Side-chain substitutions in a minibinder against a bacterial cyclase

The binder covers a patch where a helical stretch of the target, a proline-containing loop and a β-strand lie side by side. The target is a cyclase from the Terrabacteria group, possibly one domain of a larger protein. All structures and binding effects described here are computed, not observed.

Target sequence: MATMFVKHTVNDYASWKRVYDDFAQYRKENGVTGASVHRDAADPNTLVVTHQFGSLSQAQAFANSEELKSTMEKAGVSGPPEIWFTEDVESTPY

Starting binder, 87 residues: GDEEIENMSLDELNAEAWRALLELVRKSKSAEAQAARKEFFSAAWQGQLNVILARMESGEAARRAERALARILRRFIRLFRRLLAAA

Here is the predicted structure of the unmutated complex.
């Protein structure tokens, strides 16, 4: 199991969220098994978004897609994104 | 100038490319500026992704990917500055 993290700033959260939500079907069709959206507590236009995948290969293929690049540009990303990949070790609901 | 751009670190190039882009978008609604924004976003995303993936492979691969990203960022900084001068 792998997770892709993306941190970026956006022009307007509500506008970004509409575009993000419209992309949901593409995420489901391209290997995303879970997602989370986080707004920085001090700067709510700085976002951390996570996407879970069954494998690192699937995460990399999703990150390389032209559709993801296009939707991020459309959504109003306003600064350099930071991207990283992790191996999932555990997740514990309490 | 051009010597300034050639002497920037990768972090400085990244910051300058985005700064110049945002200024261009604020000052110009031309089709050329919009196309440049789309091209830059796609190229910069791919370049950064290539760096991240190369780091998982080796330090040598990472350095090659970083040099490739730097070349991309310099090209777009020059393009954005040219478009700003014409705006």
């Amino acid at each position: 199991m792998a997770t892709m993290f993306v941190k970026h700033t956006v022009n307007d959260y509500a506008s970004w969220k509409r575009v993000y939500d419209d992309f949901a079907q593409y995420r489901k069709e391209n290997g995303v098994t879970g997602a989370s959206v986080h707004r920085d507590a001090a700067d709510p236009n700085t976002l951390v978004v996570t996407h879970q995948f069954g494998s690192l290969s699937q995460a990399q293929a999703f990150a390389n897609s032209e559709e993801l690049k296009s939707t991020m540009e459309k959504a109003g990303v306003s600064g350099p994104p930071e991207i990283w990949f992790t191996e999932d070790v555990e997740s514990t609901p309490y | 100038g051009d010597e300034e751009i050639e002497n920037m670190s990768l972090d400085e190039l990244n910051a300058e490319a985005w700064r110049a882009l945002l200024e261009l978008v604020r000052k110009s609604k031309s089709a050329e500026a919009q196309a440049a924004r789309k091209e830059f976003f796609s190229a910069a995303w791919q370049g950064q992704l290539n760096v991240i993936l190369a780091r998982m492979e080796s330090g040598e691969a990472a350095r090659r990917a970083e040099r490739a990203l730097a070349r991309i960022l310099r090209r777009f900084i020059r393009l954005f500055r040219r478009l700003l001068a014409a705006a």

The binder's third helix runs along the target's helical stretch, from Q60 to E73, and reaches the strand at I83 and F85. Its second helix faces the target's loop around S78, G79 and P80. Each variant is made from the best design so far, the incumbent, and compared with it.

We begin with R to K at position 37, where the binder's arginine forms a salt bridge with the target's E73. With this substitution, the complex is predicted to be about as stable as before. Lysine keeps the charge and the bridge, which probably explains the tie. The starting design remains the incumbent.

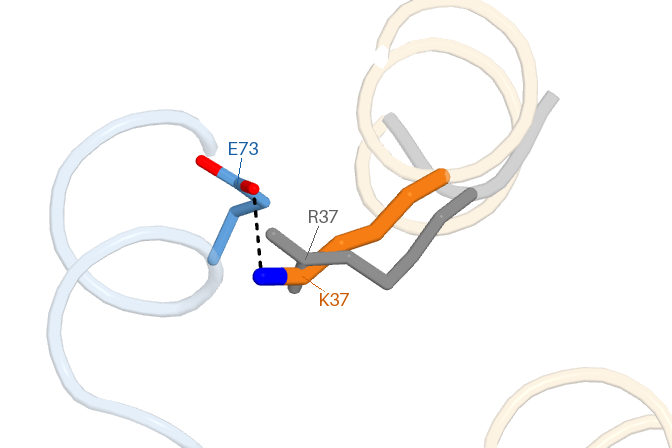
R to K at position 37, with the old side chain in gray, the new one in orange and the target's E73 in blue. Only one of the repeated predictions is pictured each time, with dashes for its possible hydrogen bonds; the description keeps to bonds found in a majority of the models.

Next come W to R at position 18 and L to E at position 53. The tryptophan lies against the target's S78, G79 and P80, and the leucine against its Q60. The prediction is a probable impairment, so neither is kept. The arginine hydrogen-bonds to the target backbone at P80 and P81, and the glutamate to the target's N64. These bonds may not repay the lost nonpolar contact, though the two effects cannot be separated.

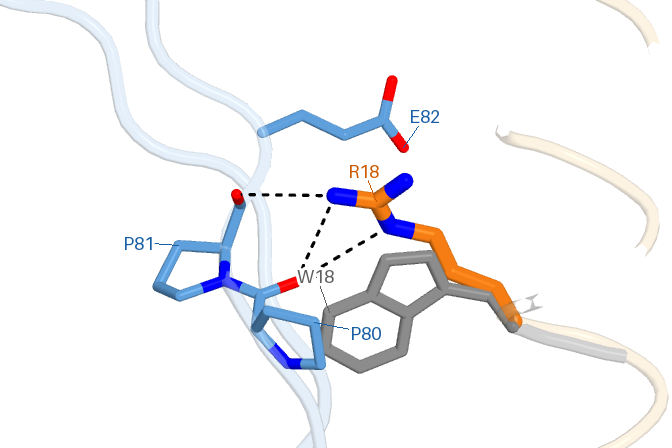
W to R at position 18 near target P80, P81 and E82, with the old binder laid onto the new pose.

Another pair is W to F at position 18, on that same loop, and I to L at position 52, where isoleucine rests on the target's F85. For predicted binding, this is strongly detrimental. Phenylalanine still meets the same loop residues, leucine spreads across the target's I83, W84 and F85, and the binder's F41 loses the target's M72. The contacts hardly explain so large a drop, and the incumbent stays.

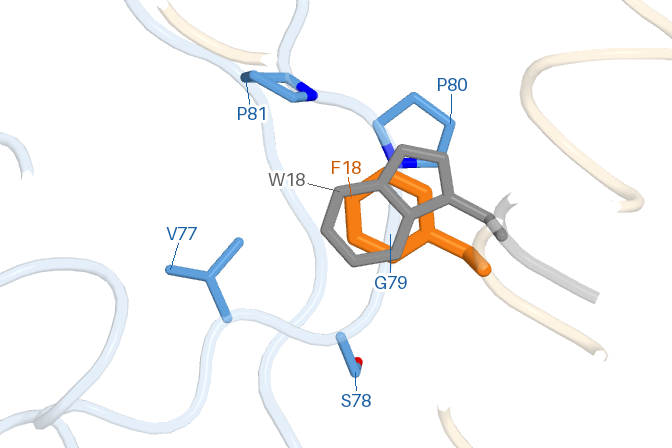
W to F at position 18, beside the target loop from V77 to P81.

L to S at position 22 comes with R to M at position 37, replacing residues that touch the target's S78 and E73, respectively. Computed affinity worsens, and the pair is dropped. Serine only grazes S78, and methionine has no lasting hold on the target. Either loss could be responsible.

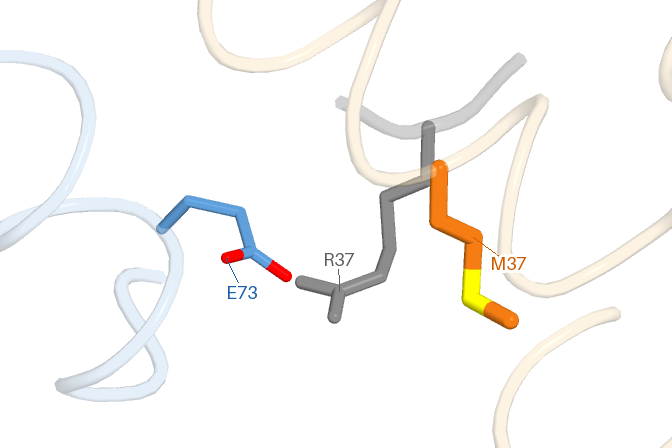
R to M at position 37, with target E73.

On the second helix, L to R at position 22 is combined with V to R at position 25. The leucine touches the target's S78, while the valine has no regular partner. With both arginines, the complex is expected to be more stable, and this variant becomes the incumbent. The binder's R22 hydrogen-bonds to the backbone of S78, and its R25 just reaches the target's N11. Long polar side chains may suit these loops, but neither earns the credit alone. The gain comes even though the binder's R37 loses its salt bridge.

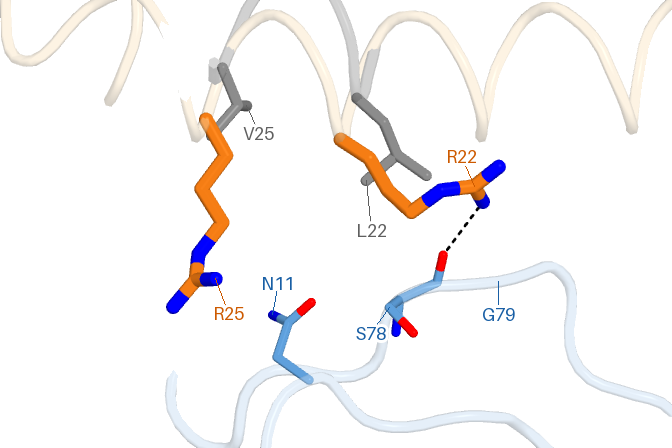
L to R at position 22 and V to R at position 25, with target N11, S78 and G79.

R to F at position 22 replaces the arginine bonded to the target's S78, while S to Y at position 42 replaces a serine that brushes its E66 and K69. The modelled effect is a probable impairment, and the incumbent holds. Phenylalanine touches S78 without the hydrogen bond, and tyrosine lies across the target's E66, K69 and S70. One or both rings may be poorly suited to such polar surroundings.

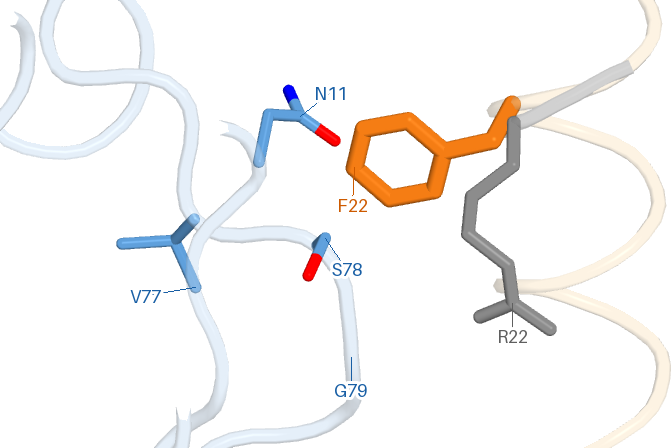
R to F at position 22, with target N11, V77, S78 and G79.

L to F at position 49 changes a leucine seated against the target's A63, N64 and F85. For binding, the substitution is predicted to be detrimental, so leucine stays. The ring keeps those neighbors and adds the target's Q60. I suspect that it fits the space between helix and strand less comfortably, despite its wider reach.

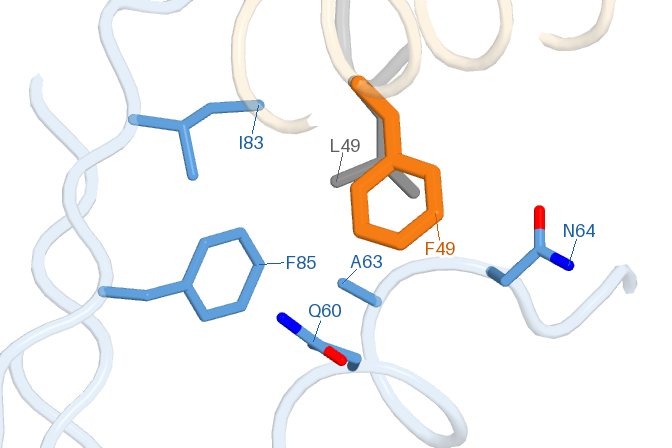
L to F at position 49, among target Q60, A63, N64, I83 and F85.

K to T at position 38 alters a lysine that leans on the target's E73. Predicted affinity is maintained, and the incumbent is unchanged. Threonine keeps the contact and hydrogen-bonds to E73, as the binder's Q34 now does too. These bonds may simply replace ones made with water.

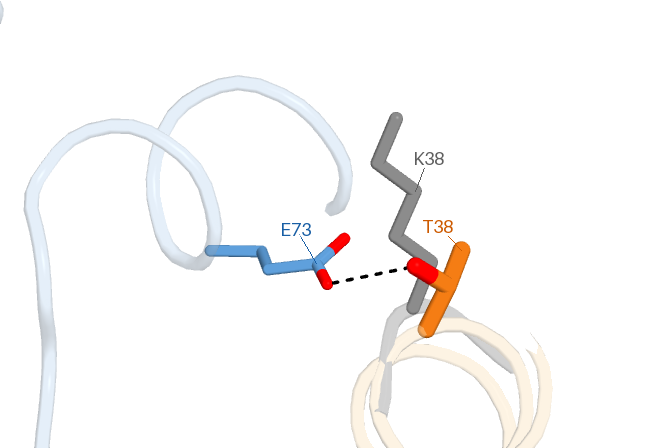
K to T at position 38, with target E73.

Now take W to M at position 45. The tryptophan sits in a pocket lined by the target's V6, L68, K69, M72, P81 and I83, and hydrogen-bonds to the backbone of its A63. Given methionine, the modelled complex is about as stable as before, and the incumbent keeps tryptophan. Methionine touches only K69, M72 and P81, but a flexible nonpolar chain may fill enough of the pocket. Elsewhere, the binder's R37 regains its bridge and its S42 bonds to the target's E66, which could compensate.

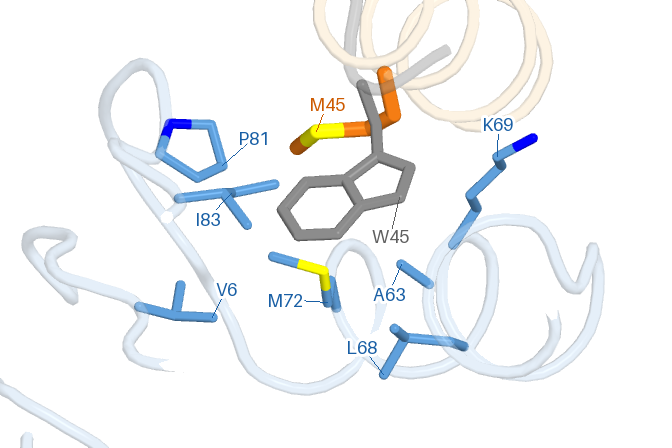
W to M at position 45, among target V6, A63, L68, K69, M72, P81 and I83.

W to D at position 45 takes the same tryptophan out of the same pocket. The prediction is a probable impairment, and a large one, so the variant is set aside. The binder cannot be placed reliably on the target, leaving no contacts to interpret. Presumably a short, charged side chain is costly to bury among nonpolar neighbors.

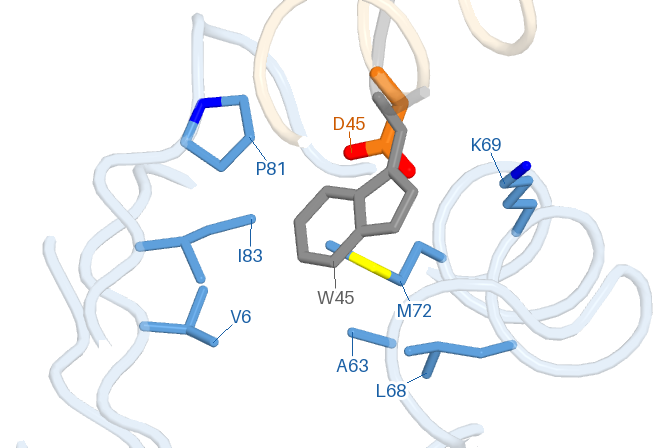
W to D at position 45, with target residues including L68, M72, P81 and I83.

L to S at position 49 returns to the leucine against the target's A63, N64 and F85. For computed binding, this is detrimental, and leucine again stays. Serine makes only glancing contact with the target's N64 and I83. Together with the phenylalanine result, this suggests a site suited to a medium-sized aliphatic side chain.

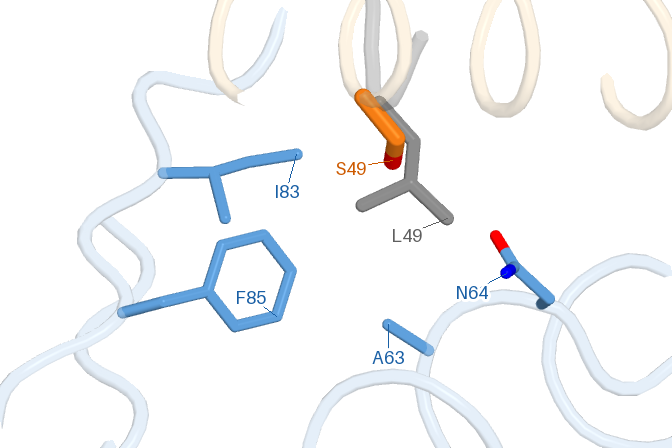
L to S at position 49, with target A63, N64, I83 and F85.

I to T at position 52 changes the isoleucine resting on the target's F85. Predicted affinity improves, and threonine joins the two arginines in the incumbent. It keeps the F85 contact and hydrogen-bonds to the backbone of the target's I83, while the binder's Q48 settles against the target's P81. The likely advantage is that threonine retains a branched shape while offering a hydroxyl to the strand's backbone.

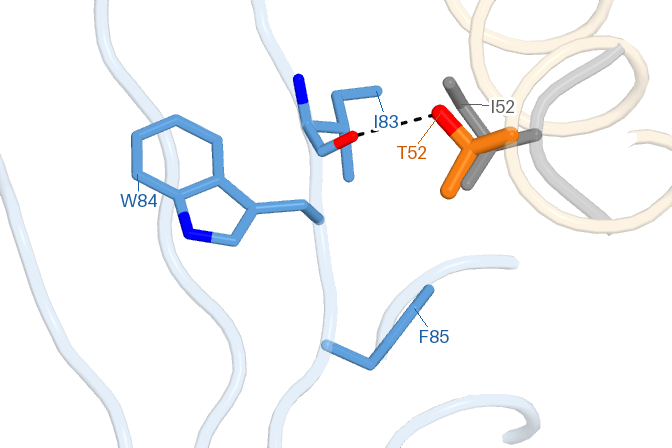
I to T at position 52, beside target I83, W84 and F85.

W to F at position 18 now comes alone, with the tryptophan covering the target's loop from S78 through P81. If the binder takes phenylalanine, the complex is predicted to be less stable, so tryptophan is retained. The smaller ring reaches S78, G79 and P80 but misses P81. The loop seems to need the breadth of the indole.

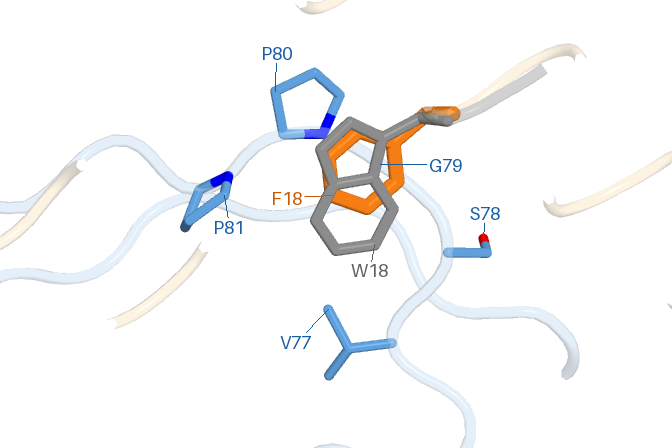
W to F at position 18, against target V77, S78, G79, P80 and P81.

R to K at position 22 exchanges the arginine that touches the target's S78 and bonds to its backbone. The computed result is a probable wash, leaving arginine in place. Lysine makes no persistent contact with the target, so that hydrogen bond appears dispensable. The earlier gain may owe more to positive charge or to position 25.

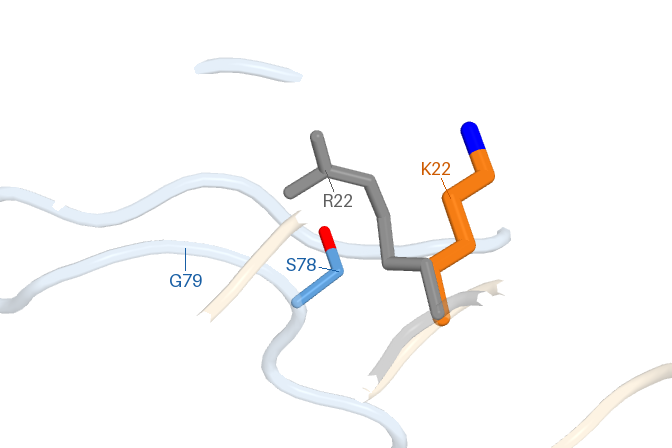
R to K at position 22, with target S78 and G79.

L to R at position 21 changes a second-helix leucine with no consistent target contact. For binding, it is predicted to be beneficial, and it is carried into the incumbent. The arginine forms a salt bridge with the target's E73. Pairing that acid from a previously idle position plausibly outweighs the contacts lost along the third helix, including that of the binder's L53 with the target's F85.

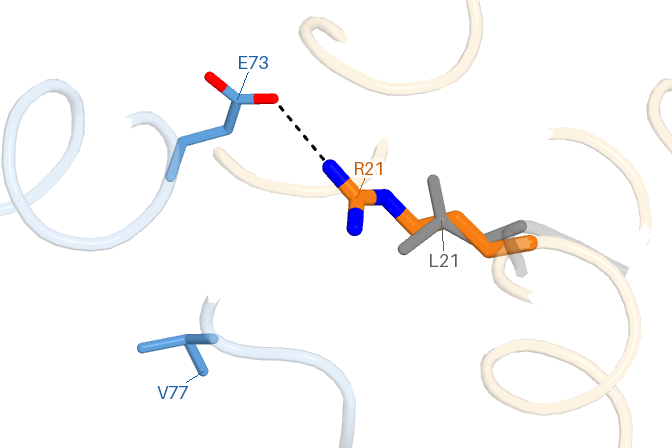
L to R at position 21, with target E73 and V77.

W to Q at position 18 replaces the indole spanning the target's S78 to P81. Modelled affinity worsens sharply, and the incumbent stands. Glutamine touches only G79 and P80, and the binder's R22 and R25 lose the target's S78 and N11, respectively. The tryptophan may therefore also help hold the second helix against the loops.

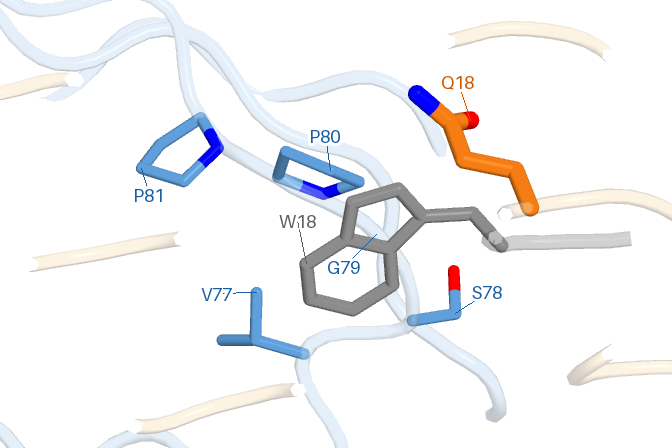
W to Q at position 18, beside the target loop from V77 to P81.

W to V at position 45 is paired with L to N at position 53. Here the tryptophan contacts the target's L68, K69, M72, P81 and I83, and the leucine its Q60. With both substitutions, the complex is expected to be less stable, and neither is adopted. Valine reaches only K69 and P81, asparagine merely skims the surface, and the binder's L49 loses the target's N64 and F85. An underfilled pocket is a reasonable guess, though position 53 may contribute.

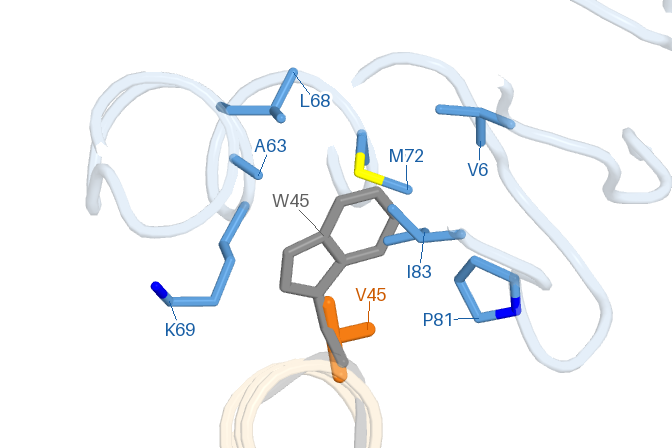
W to V at position 45, among target V6, A63, L68, K69, M72, P81 and I83.

The best design overall carries L to R at positions 21 and 22, V to R at position 25 and I to T at position 52. It is predicted to bind far better than the start, and its interface is modelled with confidence.

Final binder: GDEEIENMSLDELNAEAWRARRELRRKSKSAEAQAARKEFFSAAWQGQLNVTLARMESGEAARRAERALARILRRFIRLFRRLLAAA

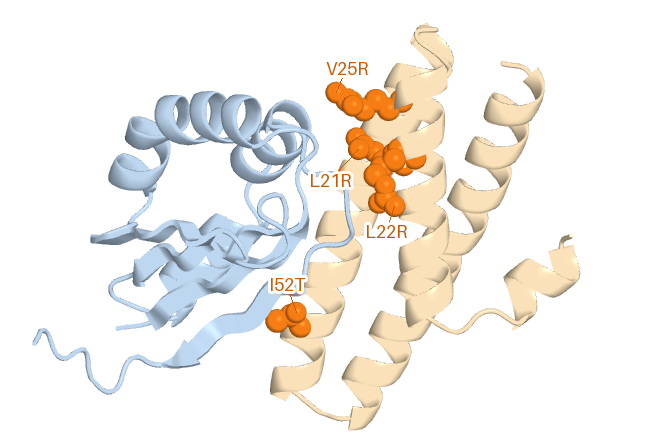
The whole final complex, with the target in pale blue, the binder in pale orange and side chains that differ from the start as orange spheres.

Against this target, the predictions favor a nonpolar center built on binder positions 18, 45 and 49. Position 18 does best with tryptophan, spread over the target's glycine and prolines. Position 45 wants a large nonpolar side chain, with methionine serving about as well as tryptophan, and position 49 prefers leucine to either phenylalanine or serine. The binder's F41 also lies against the target's M72, E73 and V77, but no variant tests it.

Around that center, the predictions favor threonine at position 52 to meet the strand backbone, arginine at 21 to pair with the target's E73, and basic residues at 22 and 25, whose benefit is seen only together. Lysine is tolerated at 22 and 37, as is threonine at 38. The clearest things to avoid are aspartate at 45 and a smaller side chain at 18, especially a polar one. Extra contacts alone are a poor guide, since several variants gain neighbors or hydrogen bonds with no gain in predicted binding.